Engineer: The target is an HPt domain-containing protein from Celeribacter.

Target sequence: MPNKSLSDAAIRQRLAEAIGRTRQNFIDDLIVKMPEIEGLQARIGACPGDRDALDRLAFLTHRMSGIAATVGFPEIGKRAGAIHDLVSSFERSDRHQTILSREIETLLDLMEDAVVDEM

Starting minibinder: PTTAEILRAEREEVIRKARKYVRLSGITDPATQDRLFAELMAFWEEQLGKLRERAAHSPSGGRISEDEQKALRRKVVRWFYFRVRAELAAA

Backbone model:
């Protein structure tokens, strides 16, 4: 196994580079998604039964929760997952709307922090 | 906390995040920094003015919610991000 340590180092370096590219792509996407999610929040606030806005928010947060932890943003992933579960819930109540509003605000703040903190 | 207290806190957060972003972007020229921060504060005041005008003509009777104030901060911070990106591209 003569080149095992060099092969291991090369694999680790290549993996780190791929994660870094995926992380940067994730950050660039957050910039585009912040104003869209803010717009969806406003639509849902004005009309809690706006199915199109709820469906779009569920889609965006599902995708975000799927990769966020892998690229180093586990709290974004957690909050996105919570939003996805809330908008996918069969039941709509005042409690759900209050919790949903709070979770969207938390997610938006985390997205802003990620954009500001990463260069 | 009052609306004024919350707005002051959000303004300070804008400044804090903007300073961090300028530092991380590698912009070190003091004249450039001063210009960027003057532009930031001008944009903040413009957006706050628009928000106040909208609130004055709404059923809230001029009241600005905490959510609206956080949205103002996020808009200004996002705008500044693009402004700094443009500065770096022109260099």
């Amino acid at each position: 196994m003569p080149n095992k340590s060099l092969s291991d180092a090369a694999i680790r370096q290549r993996l780190a580079e791929a994660i870094g590219r995926t992380r940067q792509n994730f950050i660039d996407d957050l910039i585009v998604k912040m104003p869209e999610i803010e717009g969806l929040q406003a639509r849902i606030g004005a009309c809690p039964g706006d199915r199109d806005a709820l469906d779009r928010l569920a889609f965006l947060t599902h995708r975000m929760s799927g990769i966020a932890a892998t690229v180093g943003f586990p709290e974004i992933g957690k909050r996105a997952g919570a939003i996805h579960d809330l908008v996918s819930s069969f039941e709509r109540s005042d409690r759900h709307q209050t919790i949903l509003s709070r979770e969207i605000e938390t997610l938006l703040d985390l997205m802003e922090d990620a954009v500001v903190d990463e260069m | 906390p009052t609306t004024a207290e919350i707005l002051r806190a959000e303004r300070e957060e804008v400044i804090r995040k903007a300073r961090k972003y300028v530092r991380l972007s590698g912009i070190t020229d003091p004249a450039t920094q001063d210009r960027l921060f003057a532009e930031l504060m001008a944009f903040w005041e413009e957006q706050l003015g628009k928000l106040r005008e909208r609130a004055a003509h709404s059923p809230s009777g001029g009241r600005i919610s905490e959510d609206e104030q956080k949205a103002l901060r996020r808009k200004v911070v996002r705008w500044f991000y693009f402004r700094v990106r443009a500065e770096l591209a022109a260099a």

Analyst: All structures and binding changes here are computed predictions, with nothing measured at the bench.

Engineer: What is Lys70Ala in the binder likely to do to binding?

Analyst: Likely diminish it. Lys70, on helix 3, only grazes the target's Glu105 and Asp109, yet with alanine there the binder has no reliable placement. Such light contact doesn't explain the loss, though the positive charge may attract those acidic residues from a distance. The starting design remains the incumbent, the best so far and the base for the next mutant.

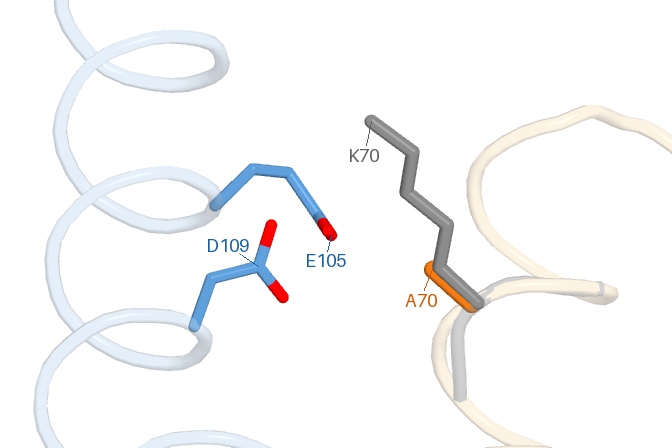
Lys70Ala is overlaid on the incumbent's pose, with the old side chain in gray, the new one in orange and the target's Glu105 and Asp109 in blue. Here and below, any dashes link polar atoms that lie close in one sampled model; a bond that most other predictions lack is treated as absent in the text.

Engineer: After Lys17Arg, how well does the binder bind?

Analyst: Probably less well than before. Lys17, on helix 1, forms salt bridges, pairings of opposite charges, with the target's Glu112 and Asp113 and rests against its Val116. The arginine mutant has no dependable bound structure. Since the charge is preserved, arginine's longer reach and broader tip may be a poorer fit.

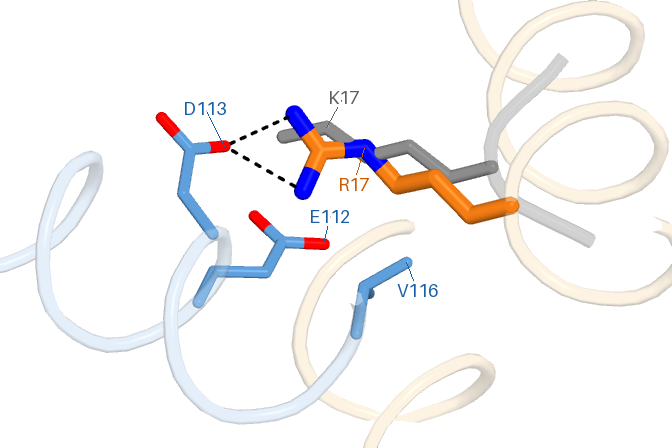
Lys17Arg is shown with the target's Glu112, Asp113 and Val116.

Engineer: Which direction does binding move with Arg74Gln?

Analyst: Downward, by prediction. From helix 3, Arg74 makes salt bridges to the target's Glu105 and Asp109 while lying against its Leu108 and Glu112. With glutamine, the binder's position becomes uncertain. Glutamine can hydrogen bond but is shorter and neutral, which suggests that polarity alone is not enough here.

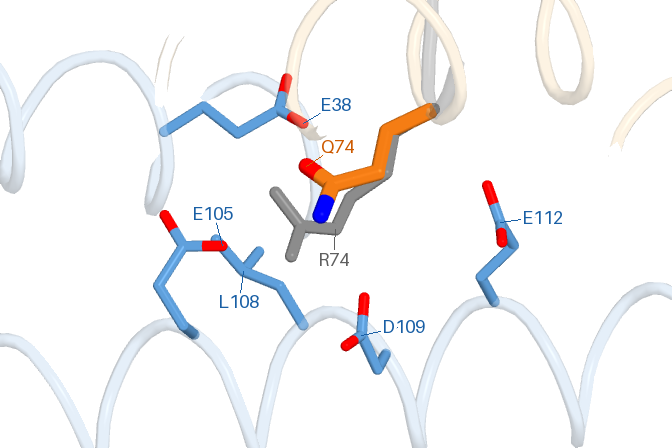
Arg74Gln is overlaid on the incumbent's pose near the target's Glu105, Leu108, Asp109 and Glu112.

Engineer: Rate Arg74Phe as positive, negative or null for affinity.

Analyst: Negative, most likely. A phenyl ring could in principle cover the target's Leu108, but it cannot replace the salt bridges to Glu105 and Asp109. No convincing complex emerges, so that explanation is an inference from what arginine does.

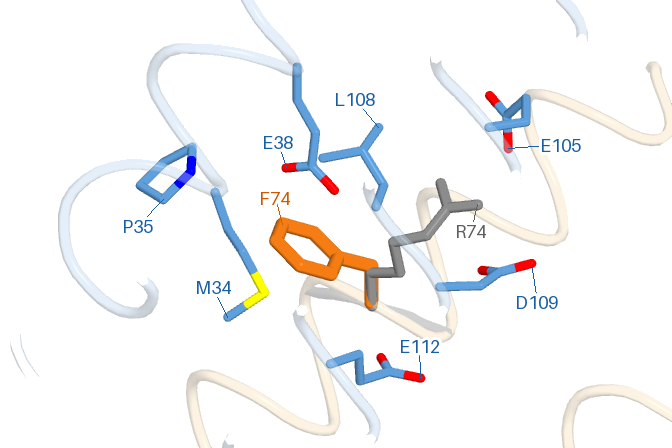
Arg74Phe is overlaid on the incumbent's pose among target residues including Met34, Glu105, Leu108 and Asp109.

Engineer: Does Tyr81Gln improve the binder's affinity for the target?

Analyst: No, predicted affinity is about steady. Tyr81, on helix 3, lies against the target's Ile31 and Val115, whereas glutamine only brushes Val115 and Val116. Losing that packing costs little, so the ring appears dispensable in this design. With no gain, the incumbent keeps its tyrosine.

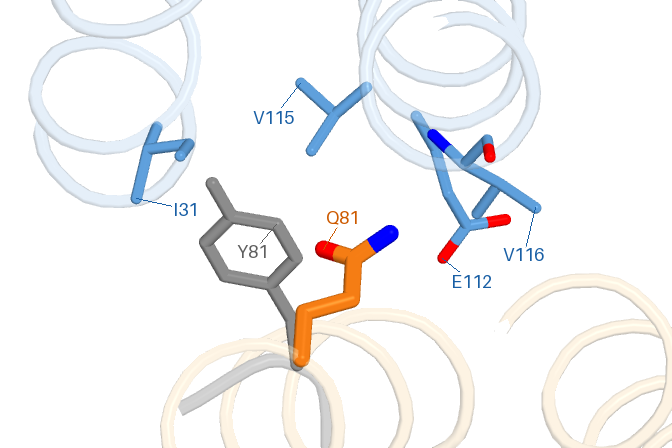
Tyr81Gln is shown with the target's Ile31, Glu112, Val115 and Val116.

Engineer: Gain, loss or no change from Val77Gln?

Analyst: A predicted loss. Val77, on helix 3, sits against the target's Glu112, and the mutant finds no clear way to dock. That glutamate also pairs with the binder's Lys17 and Arg73, so a longer, polar side chain might disturb an arrangement that compact valine leaves room for.

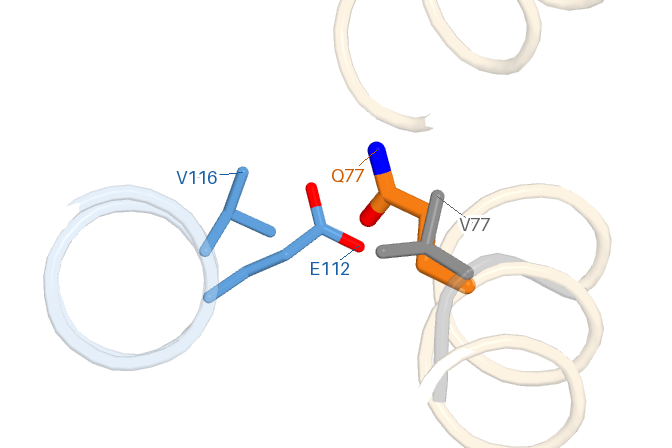
Val77Gln is overlaid on the incumbent's pose beside the target's Glu112 and Val116.

Engineer: What is Arg74Met likely to do to binding?

Analyst: Likely weaken it. Methionine is flexible and resembles the hydrocarbon stem of arginine, but it has no charge to offer the target's Glu105 and Asp109. The bound arrangement is left unresolved, suggesting that a side chain suited only to packing cannot do this job.

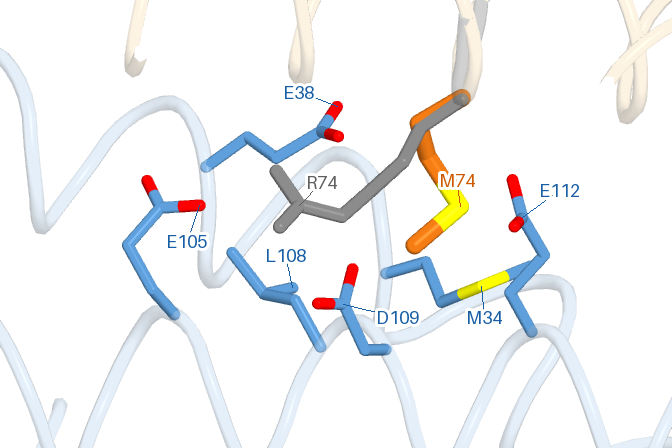
Arg74Met is overlaid on the incumbent's pose near the target's Glu105, Leu108, Asp109 and Glu112.

Engineer: How well does the binder bind after Arg74Tyr?

Analyst: Probably less well than the incumbent. Tyrosine offers both a ring for packing and a hydroxyl for hydrogen bonding, yet the mutant cannot be placed with confidence. A neutral hydroxyl is presumably a poor substitute for arginine's charge beside the target's Glu105 and Asp109.

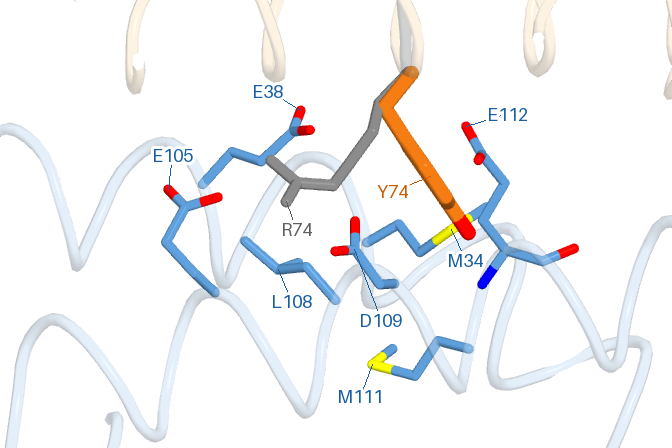
Arg74Tyr is overlaid on the incumbent's pose among target residues including Glu105, Leu108, Asp109 and Met111.

Engineer: Which way does binding move with Lys20Met?

Analyst: It is expected to fall. Lys20, on helix 1, forms a salt bridge with the target's Asp117. Methionine keeps a similar shape without the charge, and no trustworthy complex results. Charge pairing therefore seems to matter at this end of the interface too.

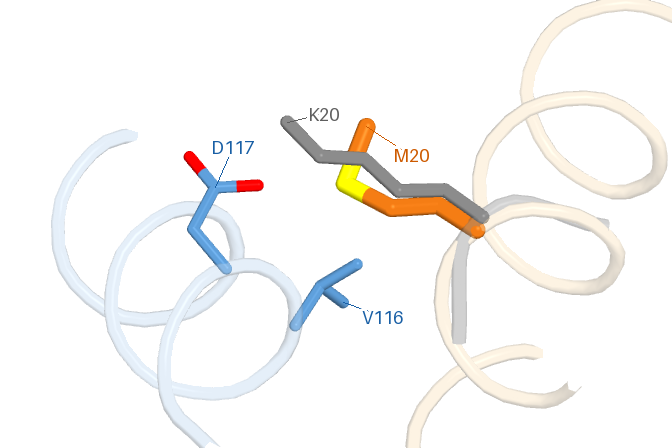
Lys20Met is overlaid on the incumbent's pose beside the target's Val116 and Asp117.

Engineer: Is Arg74Asp positive, negative or null for affinity?

Analyst: Most likely negative. The replacement puts a short acidic side chain where arginine pairs with the target's Glu105 and Asp109, and the binder has no settled position. Repulsion is plausible, although the neutral replacements also lose, so removing arginine may be damaging enough.

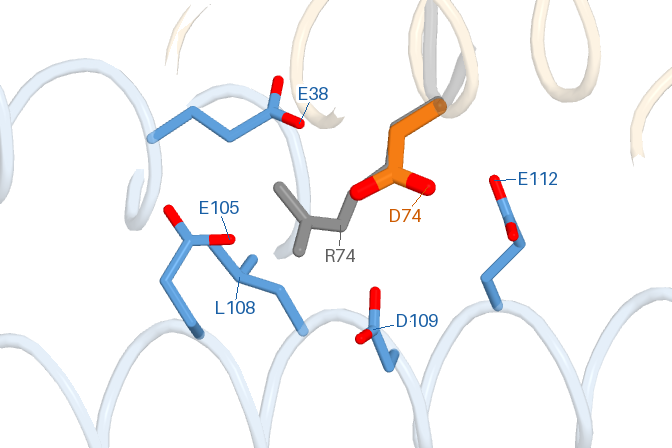
Arg74Asp is overlaid on the incumbent's pose near the target's Glu38, Glu105, Asp109 and Glu112.

Engineer: Tell me whether Leu24Trp improves affinity.

Analyst: No, computed affinity drops. Leu24, on helix 1, rests against the target's Asp117. Tryptophan's large, rigid ring may be hard to accommodate there, but the mutant's placement is too uncertain to identify a particular clash.

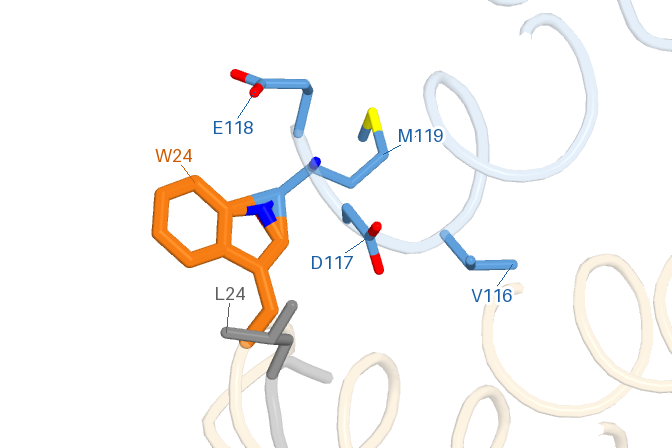
Leu24Trp is shown with the target's Val116, Asp117, Glu118 and Met119.

Engineer: Is Lys17Tyr a gain, a loss or no change?

Analyst: A loss, in the prediction. Tyrosine cannot reproduce lysine's salt bridges with the target's Glu112 and Asp113, and no well-defined complex appears. Together with the arginine mutant, this suggests that binder position 17 needs both a positive charge and a slender shape. The starting design is still the incumbent.

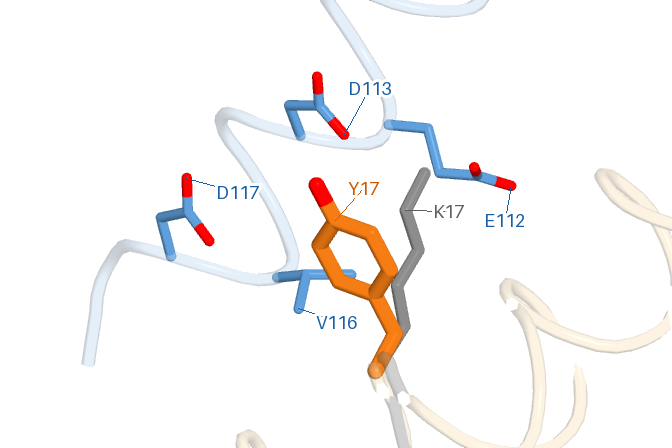
Lys17Tyr is overlaid on the incumbent's pose near the target's Glu112, Asp113, Val116 and Asp117.

Engineer: What is Tyr21Leu likely to do to binding?

Analyst: Likely enhance it, and by a large margin. Tyr21, on helix 1, contacts the target's Met119, while leucine nestles against both Val116 and Met119. Other binder residues gain packing too: Lys20 against the target's Val116, Arg74 against its Met34, and Val84 against its Met119.

The smaller, branched side chain probably fits this hydrophobic patch better, letting helices 1 and 3 both settle against the target. This mutant becomes the incumbent, and Leu21 is carried forward.

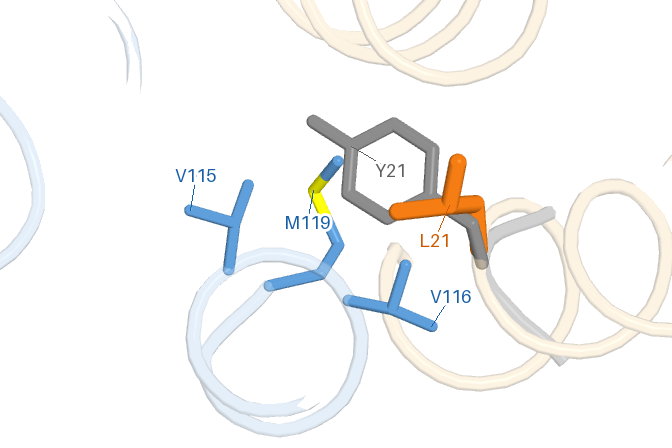
Tyr21Leu is shown with the target's Val115, Val116 and Met119.

Engineer: With Leu21 in place, how well does the binder bind after Arg74Tyr?

Analyst: Probably less well than before. In this incumbent, Arg74 forms salt bridges with the target's Glu38, Glu105 and Asp109 and leans on its Met34 and Leu108. Tyrosine keeps that packing, lies against Glu38 and Glu112, and hydrogen bonds to Asp109, but the salt bridges are gone. Even a well-packed neutral residue apparently cannot match a positive one in this acidic cluster.

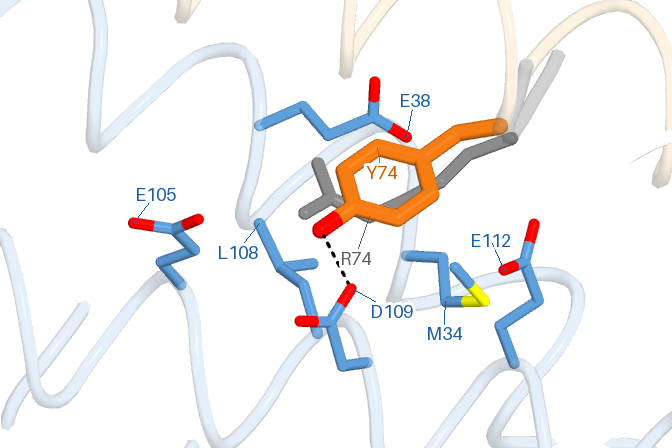
Arg74Tyr is shown with the target's Met34, Glu38, Glu105, Leu108, Asp109 and Glu112.

Engineer: Which direction does binding move with Lys17Arg on this incumbent?

Analyst: Downward, as modelled. Arginine retains the salt bridges to the target's Glu112 and Asp113 but gives up lysine's contact with Val116. The binder's Arg74 also loses its packing against the target's Met34. With the charge pairs intact, a poorer fit is the likelier cause, and Lys17 stays.

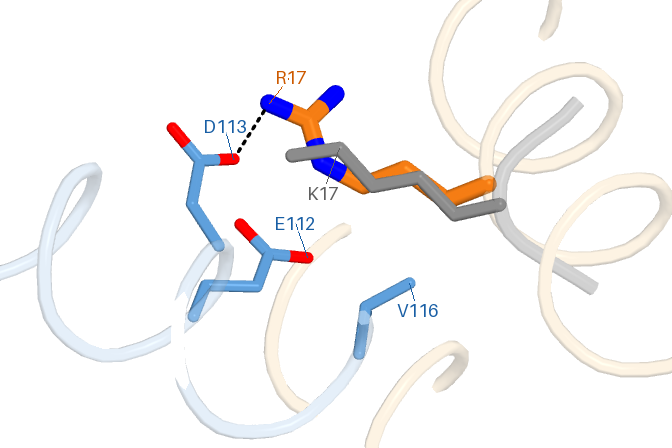
Lys17Arg is shown beside the target's Glu112, Asp113 and Val116.

Engineer: Rate Arg85Gln for affinity: positive, negative or null?

Analyst: Null, most likely. Arg85, on helix 3, lies against the target's Met119, which glutamine only skims. This arginine has no salt bridge to the target, which may be why it is easier to replace than the binder's Arg74. The incumbent is unchanged.

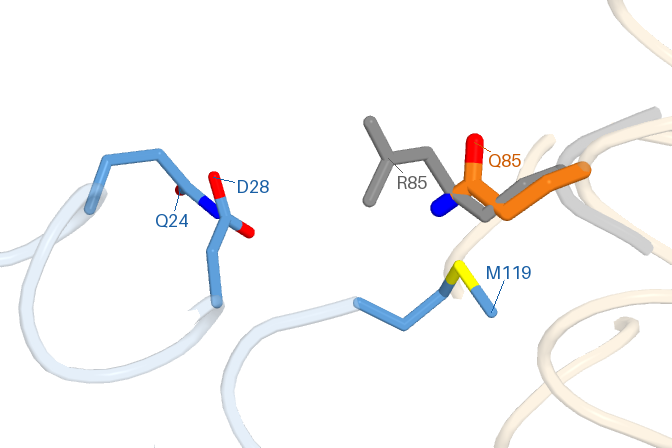
Arg85Gln is shown with the target's Gln24, Asp28 and Met119.

Engineer: Does Arg73Ala improve affinity?

Analyst: No, predicted affinity drops sharply. Arg73, on helix 3, forms salt bridges with the target's Asp109 and Glu112. Alanine makes no consistent contact, and the binder sits differently on the target. That suggests Arg73 helps fix the orientation of the whole binder, and the incumbent retains it.

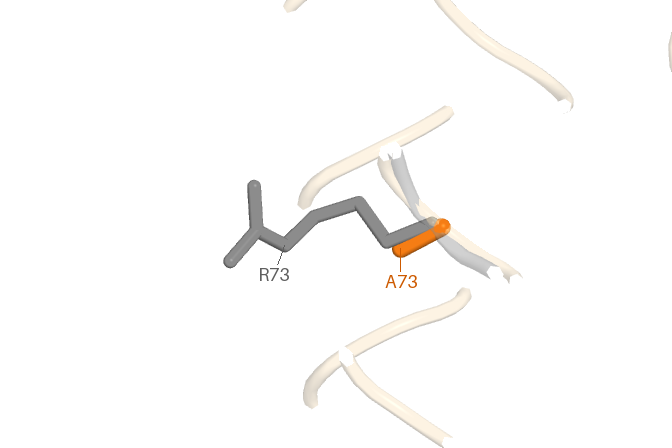
Arg73Ala is shown with the earlier binder overlaid on the mutant's pose, with no target residue near enough to draw.

Engineer: Gain, loss or no change from Val84Phe?

Analyst: An expected loss. Val84, on helix 3, touches the target's Met119, and so does phenylalanine, so the contacts don't explain the difference. The ring may add bulk without improving the fit. Valine stays.

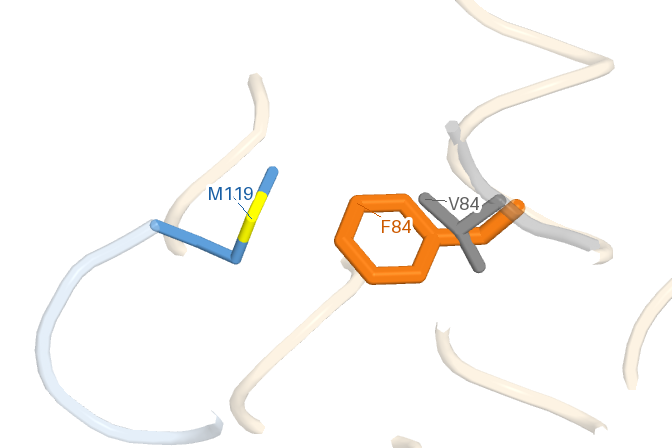
Val84Phe is shown with the target's Met119.

Engineer: What is Asp67Ile likely to do to binding?

Analyst: Likely enhance it. Asp67, on helix 3, holds a negative charge close to the target's Glu105. Isoleucine removes that charge and makes only glancing contact with the target's Gln41, Ser101 and Glu105, so relief of repulsion is a more plausible cause than new packing. The gain comes even though the binder's Arg74 loses contact with the target's Met34. This mutant becomes the incumbent.

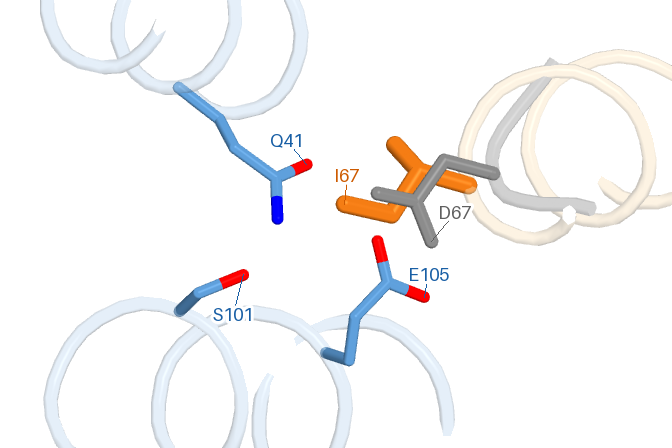
Asp67Ile is shown with the target's Gln41, Ser101 and Glu105.

Engineer: Which design ranks best overall?

Analyst: The one carrying Tyr21Leu and Asp67Ile. It is predicted to bind far better than the starting design, and its interface is modelled with confidence.

Final sequence: PTTAEILRAEREEVIRKARKLVRLSGITDPATQDRLFAELMAFWEEQLGKLRERAAHSPSGGRISEIEQKALRRKVVRWFYFRVRAELAAA

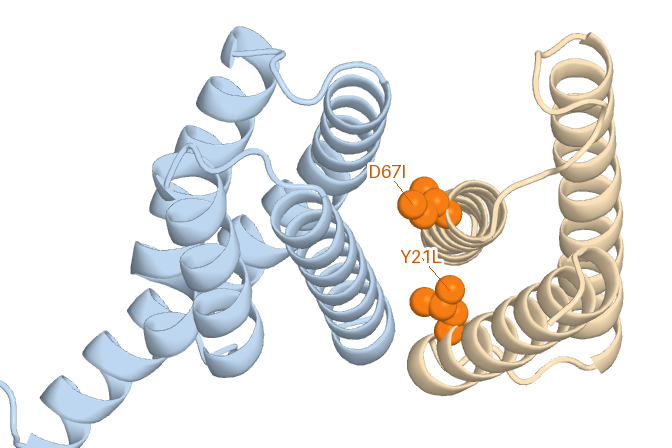
The whole final complex has the target in pale blue and the binder in pale orange, with the side chains from Tyr21Leu and Asp67Ile as orange spheres.

Engineer: What does this target want from a binder?

Analyst: The predictions favor positive side chains facing its acidic, largely helical surface. On binder helix 3, Arg73 pairs with the target's Asp109 and Glu112, and Arg74 with its Glu38, Glu105 and Asp109. On helix 1, Lys17 pairs with the target's Glu112 and Asp113, and Lys20 with its Asp117. Nearby charge seems to count as well, favoring lysine at binder position 70 and neutral isoleucine over aspartate at 67.

They also favor modestly sized hydrophobic residues: the binder's Leu21 against the target's Val116 and Met119, its Leu24 and Val84 around that same methionine, and its Val77 against the target's Glu112. Binder positions 81 and 85 look more forgiving, since each accepts glutamine with little predicted change.

The things to avoid in the binder are removing the charges that form salt bridges, treating arginine as interchangeable with lysine at 17, placing acidic residues at 67 or 74, putting glutamine at 77, and using bulky aromatic rings at 21, 24 or 84, where leucine or valine is predicted to serve better.